The target was an HMA domain-containing protein from Pseudomonadota.

Target sequence: MATAAPADGSTYRLEVAGLACPFCAYGIEKRLNRIEGVERLETHIKEGAVVVAMKEGATLDEATAKRAVEEAGFTLNGFERESSGGSE

Starting antibody Fv, with its heavy (H:) and light (L:) chains each numbered sequentially: VH: QVQLVQSGAEVKKPGASVKVSCKASGYTSKYYNIHWVRQAPGQRLEWMGWIRFGDGSTRYSQKFQDRVTITRDTSTTTAYMELSSLRSEDTAVYYCALEYTGGDLGTTSIWGQGTMVTVSS VL: DIVMTQSPDSLAVSLGERATINCKSSQSLLDSSSNLNDLAWYQQKPGQPPNLLIYWASRRASGVPDRFSGSGSGTDFTLTISSLQAEDVAVYYCHQDYKFPFTFGGGTKVEIK

The predicted pose of the binder on its target:
């Protein structure tokens, strides 16, 4: 089994109002991807949420997330750090 | 490493349909898009549509909207593109391409080997 | 649809010389909020799928040699190969993913003079 990538990055759950149109998610994903340090996005259309995984040593602040979501035409209704990649 | 492996070449008559498969291996996350792009001999690449692999939603180029169907099977990590009412001008190599939803790679970066579809009477 | 126009259609360059390929879009590809352009360059060799060289107009994809560089913004973009190598003989395409449907340029065939 190949070694897994280091999991020290932080992960954030963004609750996004209006994220009900699947093709509209492209715009928000594109803008979130442009944030420095973003490693992976998981878009949960049914839940209206985007999970943002950051590269090792990087964090995401709520103001930056809010700006990206609003520039994509949506509203950020929740912002929660879920876990660090380095959990035991 | 993620690889995309497509089904083999097809020869079809006008009016028939073709269904091309594109299996992703190596990367198990469902958070990516699969694009379908074709290239007629000596012509430019032409985007046909995409599917969001995680939820199965699709977007099609208006040119192909009434003839193309893109689907996926999450259990086999395979996307499919079906083109109906084939014409001779649909003769082309059909590619699938994977776009991760994240990281520095905001454009399509992984391509299948291509599937030649020949439509001749 | 955003029309992508490449020039020249073909280009013959001596080994070690500079190759310059231009791409013009019918609409701006600049996202003003990020100041990034949704423009990519692909290399395609005979019998092979396209291979990504440059994204966001100027960012080199992983594993792409330093001799490849991209520049430009808005509607005018350039791919430069600073010192052409034998393995660079290919067709080069620009591509936009700014607006659906995503579109490609007509291609520029690069050959050894």
């Amino acid at each position: 089994m190949a070694t897994a990538a280091p999991a020290d990055g932080s992960t954030y759950r963004l609750e996004v109002a209006g994220l009900a149109c699947p093709f509209c998610a492209y715009g928000i994903e594109k803008r979130l991807n442009r944030i420095e340090g973003v490693e992976r996005l998981e878009t949960h259309i049914k839940e209206g949420a985007v999970v943002v995984a950051m590269k090792e040593g990087a964090t995401l602040d709520e103001a930056t997330a809010k700006r990206a979501v609003e520039e994509a035409g949506f509203t950020l209704n929740g912002f929660e750090r879920e876990s660090s990649g380095g959990s035991e | 490493q993620v690889q995309l492996v497509q089904s083999g070449a097809e020869v079809k008559k006008p009016g028939a349909s073709v269904k091309v498969s594109c299996k992703a291996s190596g990367y198990t996350s469902k958070y990516y898009n699969i694009h379908w792009v074709r290239q007629a001999p000596g012509q430019r690449l032409e985007w046909m549509g995409w599917i969001r692999f995680g939820d199965g939603s699709t977007r099609y180029s208006q040119k192909f909207q009434d003839r193309v169907t893109i689907t996926r099977d999450t259990s086999t990590t395979t996307a499919y593109m079906e083109l109906s009412s084939l014409r001779s001008e649909d003769t082309a190599v059909y590619y699938c391409a994977l776009e991760y939803t994240g990281g520095d790679l905001g454009t399509t970066s992984i391509w299948g080997q291509g599937t030649m579809v020949t439509v001749s009477s | 649809d955003i029309v992508m126009t490449q020039s020249p259609d073909s280009l013959a360059v001596s080994l070690g010389e500079r190759a310059t390929i231009n791409c013009k879009s019918s609409q701006s590809l600049l996202d003003s909020s990020s100041n990034l352009n949704d423009l990519a360059w692909y290399q395609q060799k005979p019998g092979q799928p396209p291979n990504l060289l440059i994204y966001w107009a100027s960012r080199r994809a992983s594993g792409v040699p330093d001799r490849f560089s991209g520049s430009g913004s808005g509607t005018d973009f350039t791919l430069t190969i600073s010192s052409l190598q034998a393995e660079d003989v290919a067709v080069y395409y620009c591509h936009q993913d700014y607006k659906f449907p995503f579109t490609f340029g007509g291609g520029t065939k690069v050959e050894i003079k």

All structures and binding outcomes described here were computational predictions, and none was measured.

## Mutant 1

The complex with the H:Asp55Glu and L:Asp38Ser mutant was predicted to be less tight than with the reference, initially the starting Fv. In CDR-L1, L:Asp38 had formed salt bridges with target Lys30 and Arg34, which a short, neutral serine cannot make. H:Asp55 in CDR-H2 had only grazed target Pro22 and Ile45. The mutant could not be placed reliably on the target; lost charge pairing was a plausible cause, although neither mutation was tested alone.

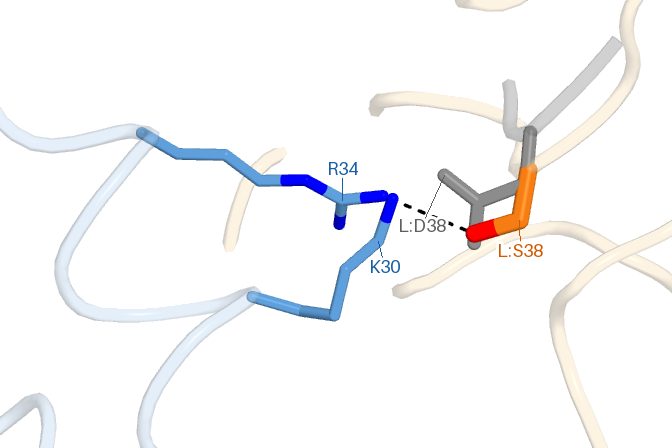
L:Asp38Ser beside target Lys30 and Arg34, with the old side chain in gray, the new one in orange and target residues in blue. Throughout, dashed lines are the polar contacts of just the one model drawn; the text counts only contacts that most of the models share.

## Mutant 2

With L:Phe102Leu installed, the Fv was predicted to be an inferior binder. This CDR-L3 phenylalanine had rested against Tyr26 on a target helix, and the mutant gave no dependable binding geometry. Leucine is hydrophobic but smaller and not flat, suggesting that the tyrosine needed a broad aromatic partner.

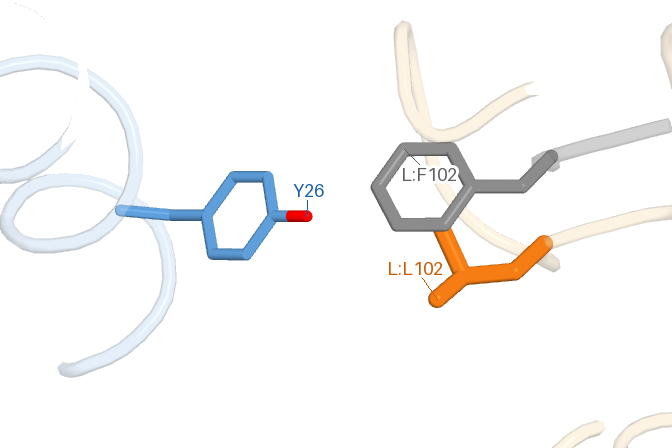
L:Phe102Leu beside target Tyr26.

## Mutant 3

For H:Arg52Gly with H:Arg59Ser, predicted binding was down. In CDR-H2, H:Arg52 had lain against target Pro22 and formed a salt bridge with Glu29, while H:Arg59 had covered target Phe23. Arginine supplies both a long packing surface and a positive charge, and glycine and serine offer neither. That probably explained the mutant's uncertain placement, but the two losses could not be separated.

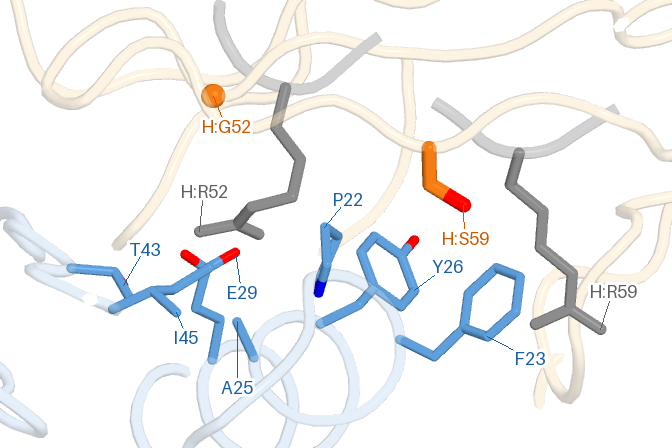
H:Arg52Gly and H:Arg59Ser near target Pro22, Phe23 and Glu29.

## Mutant 4

Predicted affinity following H:Thr101His and H:Asp104Gln increased greatly. In CDR-H3, H:Thr101 had hydrogen-bonded to the backbone of target Leu41, whereas histidine lay against target Glu29 and hydrogen-bonded to it. At H:104, a salt bridge with target Lys55 became a hydrogen bond. The imidazole ring may have fitted better against the helix, and glutamine may have been easier to accommodate near acidic target residues, but neither change could be credited alone. Both were carried into the new reference.

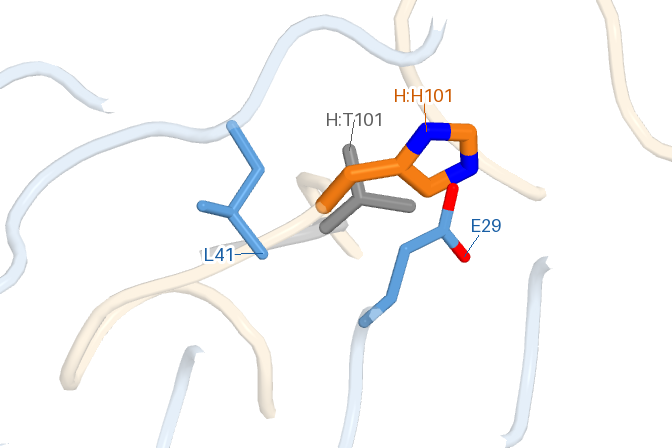
H:Thr101His beside target Glu29 and Leu41.

## Mutant 5

The complex bearing L:Leu36Pro was modelled as tighter than the reference. Like leucine, this CDR-L1 proline sat against target Arg34. Elsewhere, H:Gln104 gained hydrogen bonds with target Asn33 and the Ile35 backbone, while L:Asp31 lost its packing against target Arg34 and L:Ser33 its hydrogen bond to target Arg31. The benefit may therefore have come indirectly, from better seating of CDR-H3. This mutant became the reference.

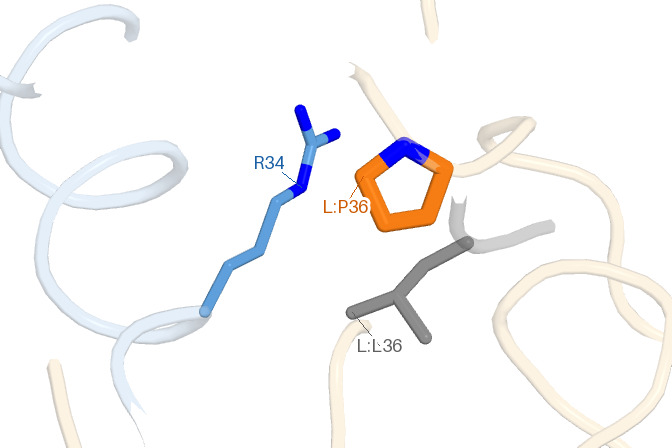
L:Leu36Pro beside target Arg34.

## Mutant 6

The L:Pro36Asn and L:Asp97Trp mutant was predicted to bind much less tightly than the reference. Asparagine still touched target Arg34. In CDR-L3, tryptophan kept the backbone hydrogen bond from L:97 to target Lys30 but lost the salt bridge, and a new backbone bond from L:Tyr98 to that lysine did not compensate. A bulky neutral ring beside lysine, the loss of proline, or both may have been responsible.

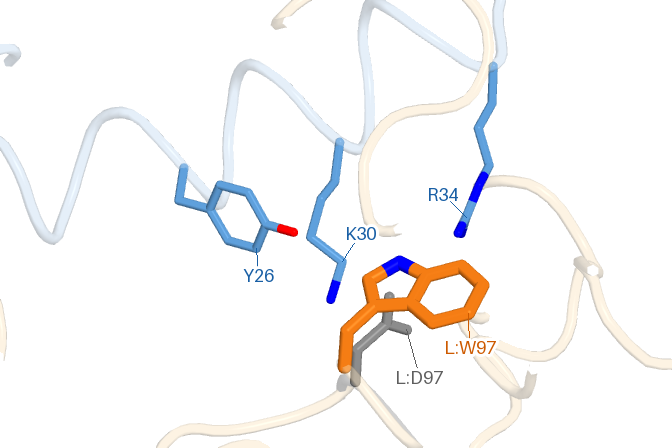
L:Asp97Trp near target Tyr26, Lys30 and Arg34.

## Mutant 7

With L:Ser32Asp installed, the Fv was expected to be a poorer binder. Neither residue made a lasting target contact from this CDR-L1 position. L:Ser33 regained its hydrogen bond to target Arg31, but the H:Gln104 side chain lost its bonds to the backbone of target Asn33 and Ile35, suggesting an indirect effect.

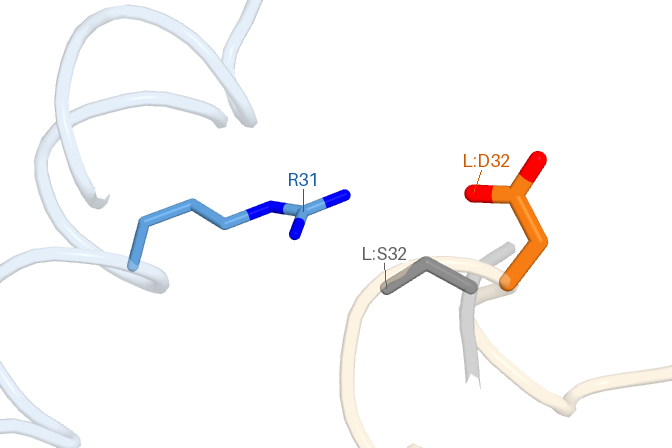
L:Ser32Asp near target Arg31.

## Mutant 8

For H:His101Asn, computed binding was sharply down. Asparagine preserved the hydrogen bond and packing with target Glu29 and added packing and backbone pairing with target Leu41. H:Glu99 and H:Gly102 also gained contacts, but H:Gln104 lost its hydrogen bonds with target Asn33 and Ile35. Reaching Glu29 was thus not sufficient, and the histidine ring may also have helped to position the rest of the loop.

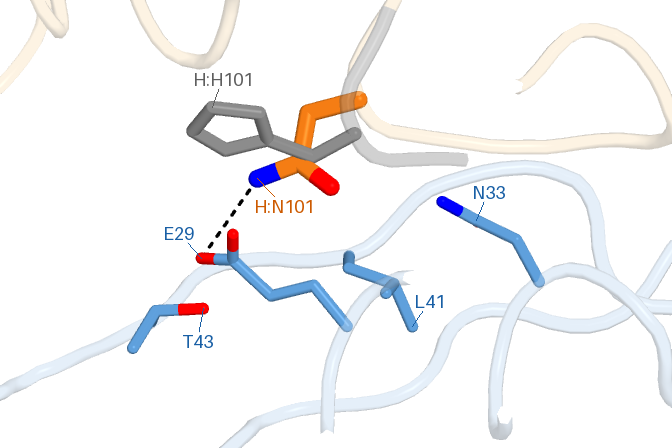
H:His101Asn among target Glu29, Asn33, Leu41 and Thr43.

## Mutant 9

Predicted affinity following H:Gly102Leu and L:Asp97Asn decreased steeply. H:Gly102 had skimmed target Asn33 and the Glu39–Leu41 strand, whereas leucine brushed only Asn33. H:Gly103 lost its backbone pairing with target Glu39, and H:Gln104 its bonds with Asn33, as though the added bulk had displaced CDR-H3. L:Asn97 kept the backbone bond to target Lys30 but lacked the charge for a salt bridge. Either mutation could have contributed.

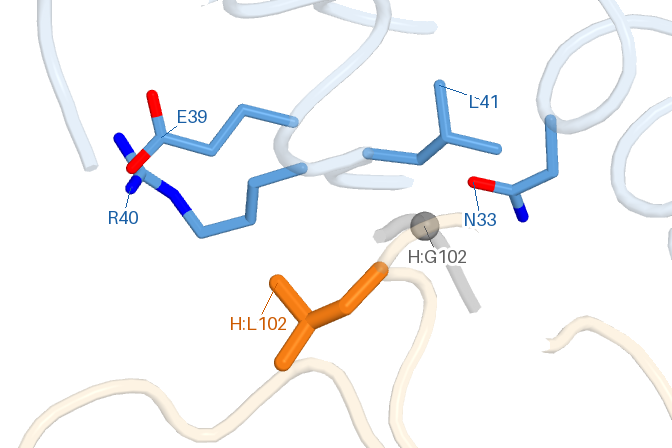
H:Gly102Leu near target Asn33, Glu39, Arg40 and Leu41.

## Mutant 10

The complex bearing H:Arg52Ser and L:Tyr98Val was modelled as much looser than the reference. No reliable arrangement of the partners emerged. L:Tyr98 in CDR-L3 had made only marginal contact with target Lys30, whereas H:Arg52 had spanned target Pro22 and Glu29. Serine lacks the reach and charge for that role, making it the likelier cause, though it was not tested alone.

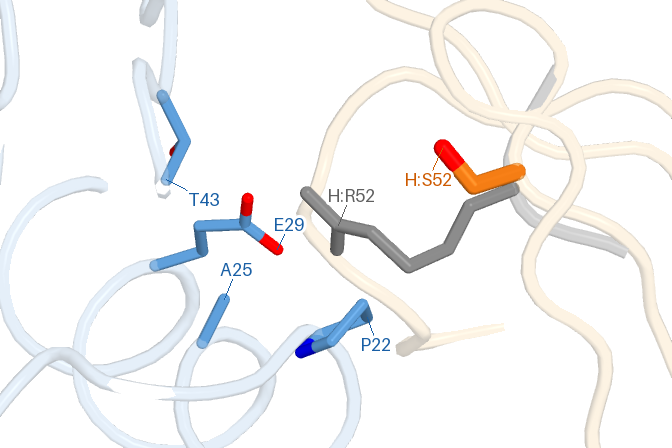
H:Arg52Ser near target Pro22 and Glu29, with the mutant laid onto the reference pose.

## Mutant 11

The H:Ser57Arg mutant was predicted to bind far less tightly than the reference. The small CDR-H2 serine had fitted against target Pro22, and with arginine the binding mode became uncertain. The long side chain may have crowded this end of the target helix, or been repelled by H:Arg52 and H:Arg59.

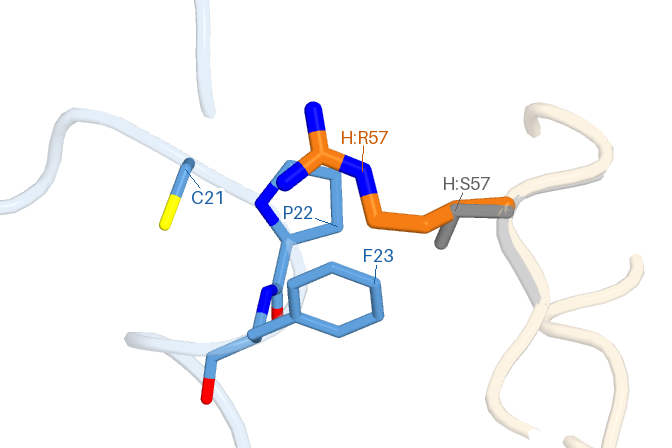
H:Ser57Arg near target Cys21, Pro22 and Phe23, with the mutant laid onto the reference pose.

## Mutant 12

With H:Trp50Ser and H:Asp55Arg installed, the Fv was predicted to be a markedly inferior binder. H:Trp50 in CDR-H2 had stood against target Tyr26, while H:Asp55 had been peripheral, near target Pro22 and Ile45. The mutant's position on the target was unresolved. Removing an aromatic partner of Tyr26 echoed mutant 2, but adding positive charge to an arginine-rich loop could also have mattered.

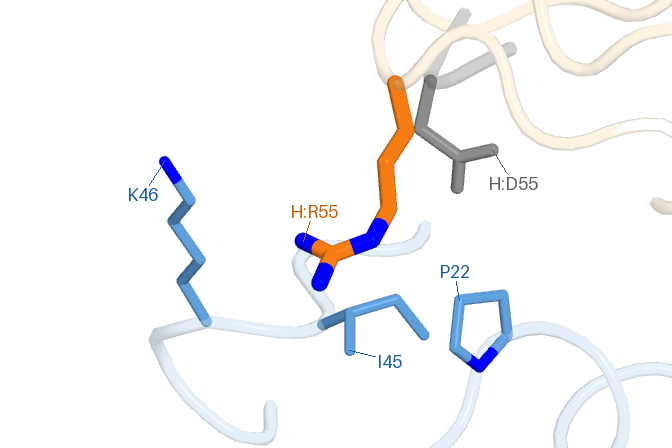
H:Asp55Arg near target Pro22, Ile45 and Lys46.

## Mutant 13

For H:Gly103Asn with L:Pro36Arg, predicted binding was down. H:Asn103 kept the backbone bond to target Asn33 but lost the backbone pairing with Glu39. L:Arg36 stayed against target Arg34, hydrogen-bonded to its backbone and formed a salt bridge with target Glu36. These additions may have been outweighed by the lost strand pairing or by placing two arginines together.

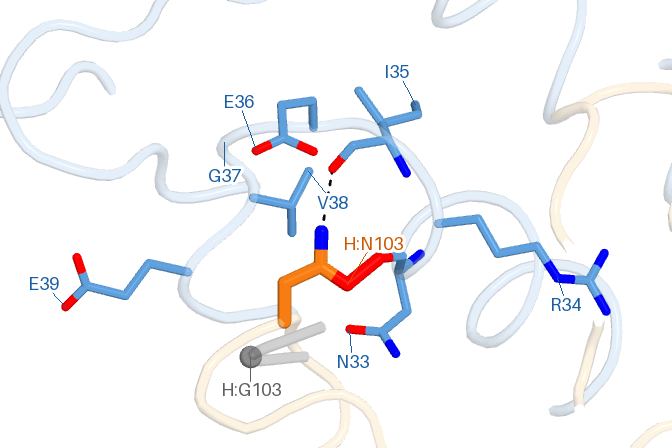
H:Gly103Asn beside the target segment from Asn33 to Glu39.

## Mutant 14

Computed affinity following L:Pro36Glu and L:Tyr98Pro decreased. Glutamate lay against target Arg34 without forming a salt bridge, and L:Pro98 only skirted target Tyr26 and Lys30. L:Asp97 lost its backbone bond to Lys30, and H:Gln104 its bonds with target Asn33. Proline may have distorted the neighbouring CDR-L3 backbone, although the effect of the glutamate could not be excluded.

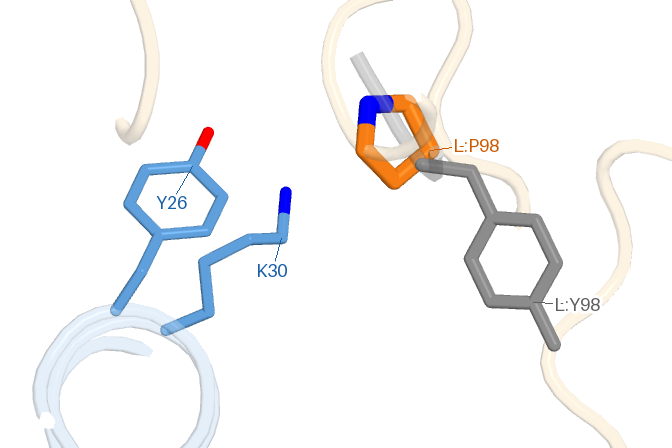
L:Tyr98Pro near target Tyr26 and Lys30.

## Mutant 15

The complex bearing H:Gly103Arg and L:Ser32Asp was modelled as tighter than the reference. H:Arg103 gave up the backbone bond to target Asn33 but, unlike asparagine, retained backbone pairing with Glu39 and added a salt bridge to it. H:His101 gained packing and backbone pairing with target Leu41, while H:Gln104 lost a bond to the Asn33 backbone and L:Asp97 its salt bridge with target Lys30.

L:Asp32 again had no lasting target contact and had been unfavourable alone on the same reference. The gain therefore probably came from arginine securing CDR-H3 along the target strand. Both mutations were carried forward.

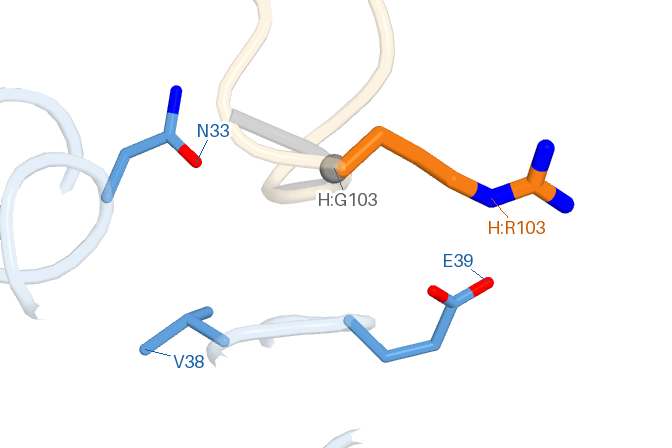
H:Gly103Arg near target Asn33, Val38 and Glu39.

## Mutant 16

The L:Pro36Phe mutant was predicted to bind about as tightly as the reference. Phenylalanine took over the contact with target Arg34. L:Ser33 gained contact with target Glu71 and L:Ser34 a hydrogen bond to Arg34, while L:Asn35 lost contact with target Arg31. Proline's backbone constraint thus appeared dispensable in this background, but the reference was left unchanged.

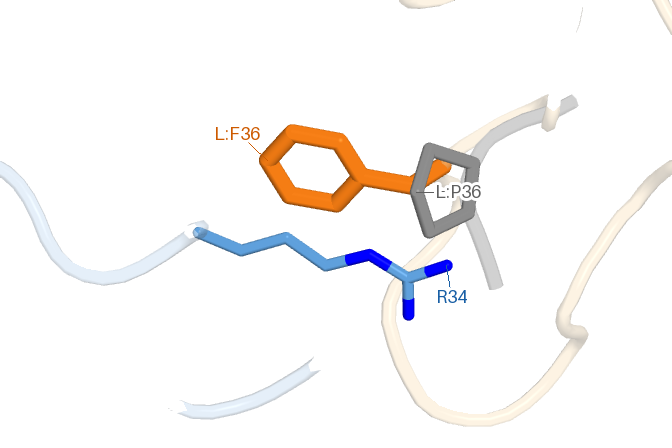
L:Pro36Phe beside target Arg34.

## Mutant 17

With H:Thr28Pro and H:Arg52Glu installed, the Fv was expected to be a far poorer binder. H:Thr28 in CDR-H1 had made no persistent target contact. At H:52, glutamate replaced the salt-bridge partner of target Glu29 with a like charge, and no trustworthy complex was obtained. Repulsion was a reasonable explanation, although proline might also have disturbed CDR-H1.

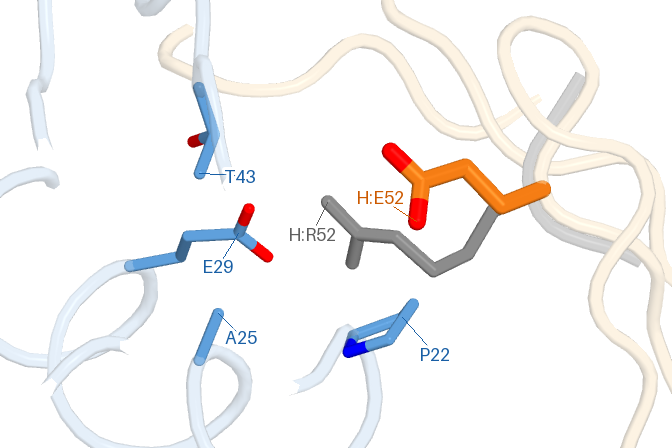
H:Arg52Glu near target Pro22 and Glu29.

## Final design and target preferences

The best design was mutant 15, which carried H:Thr101His, H:Gly103Arg, H:Asp104Gln, L:Ser32Asp and L:Leu36Pro. Its interface was modelled with confidence, and it was predicted to bind far better than the starting Fv.

Final sequence: VH: QVQLVQSGAEVKKPGASVKVSCKASGYTSKYYNIHWVRQAPGQRLEWMGWIRFGDGSTRYSQKFQDRVTITRDTSTTTAYMELSSLRSEDTAVYYCALEYHGRQLGTTSIWGQGTMVTVSS VL: DIVMTQSPDSLAVSLGERATINCKSSQSLLDDSSNPNDLAWYQQKPGQPPNLLIYWASRRASGVPDRFSGSGSGTDFTLTISSLQAEDVAVYYCHQDYKFPFTFGGGTKVEIK

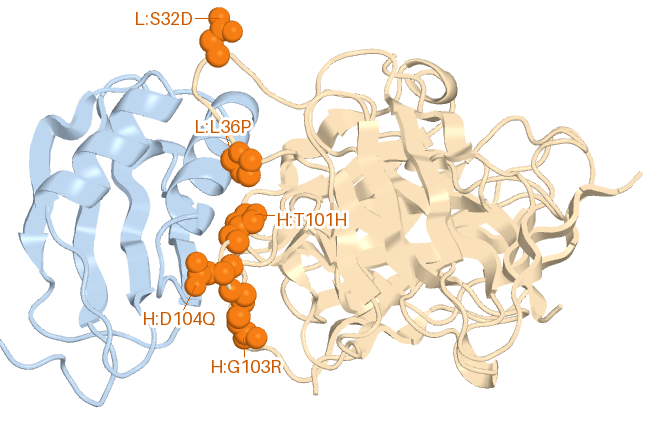
The whole final complex, with the target in pale blue, the binder in pale orange and side chains that differ from the start as orange spheres.

Along the target helix, the predictions favoured aromatic residues at H:50 and L:102 against Tyr26, a small serine at H:57 against Pro22, and arginines at H:52 and H:59 facing Glu29 and Phe23. Every mutant that replaced H:Arg52 fared worse, although each carried a second mutation.

Between that helix and the adjacent strand, they favoured histidine at H:101 against target Glu29 and Leu41, arginine at H:103 pairing with Glu39, and glutamine at H:104 bonding to Asn33 and the following loop. Glycine was retained at H:102, where space appeared limited.

The basic patch of target Lys30, Arg31 and Arg34 appeared to suit aspartates at L:31 and L:38, with L:Trp56 and either proline or phenylalanine at L:36 against Arg34. Aspartate was also the safer choice at L:97, although its salt bridge was absent from the final model. Polar or charged residues at L:36 occurred only in unfavourable double mutants.

The predictions argued against shrinking the aromatics around target Tyr26, crowding Pro22, stripping charges that complement the helix, or gaining local contacts at the expense of the fit of CDR-H3.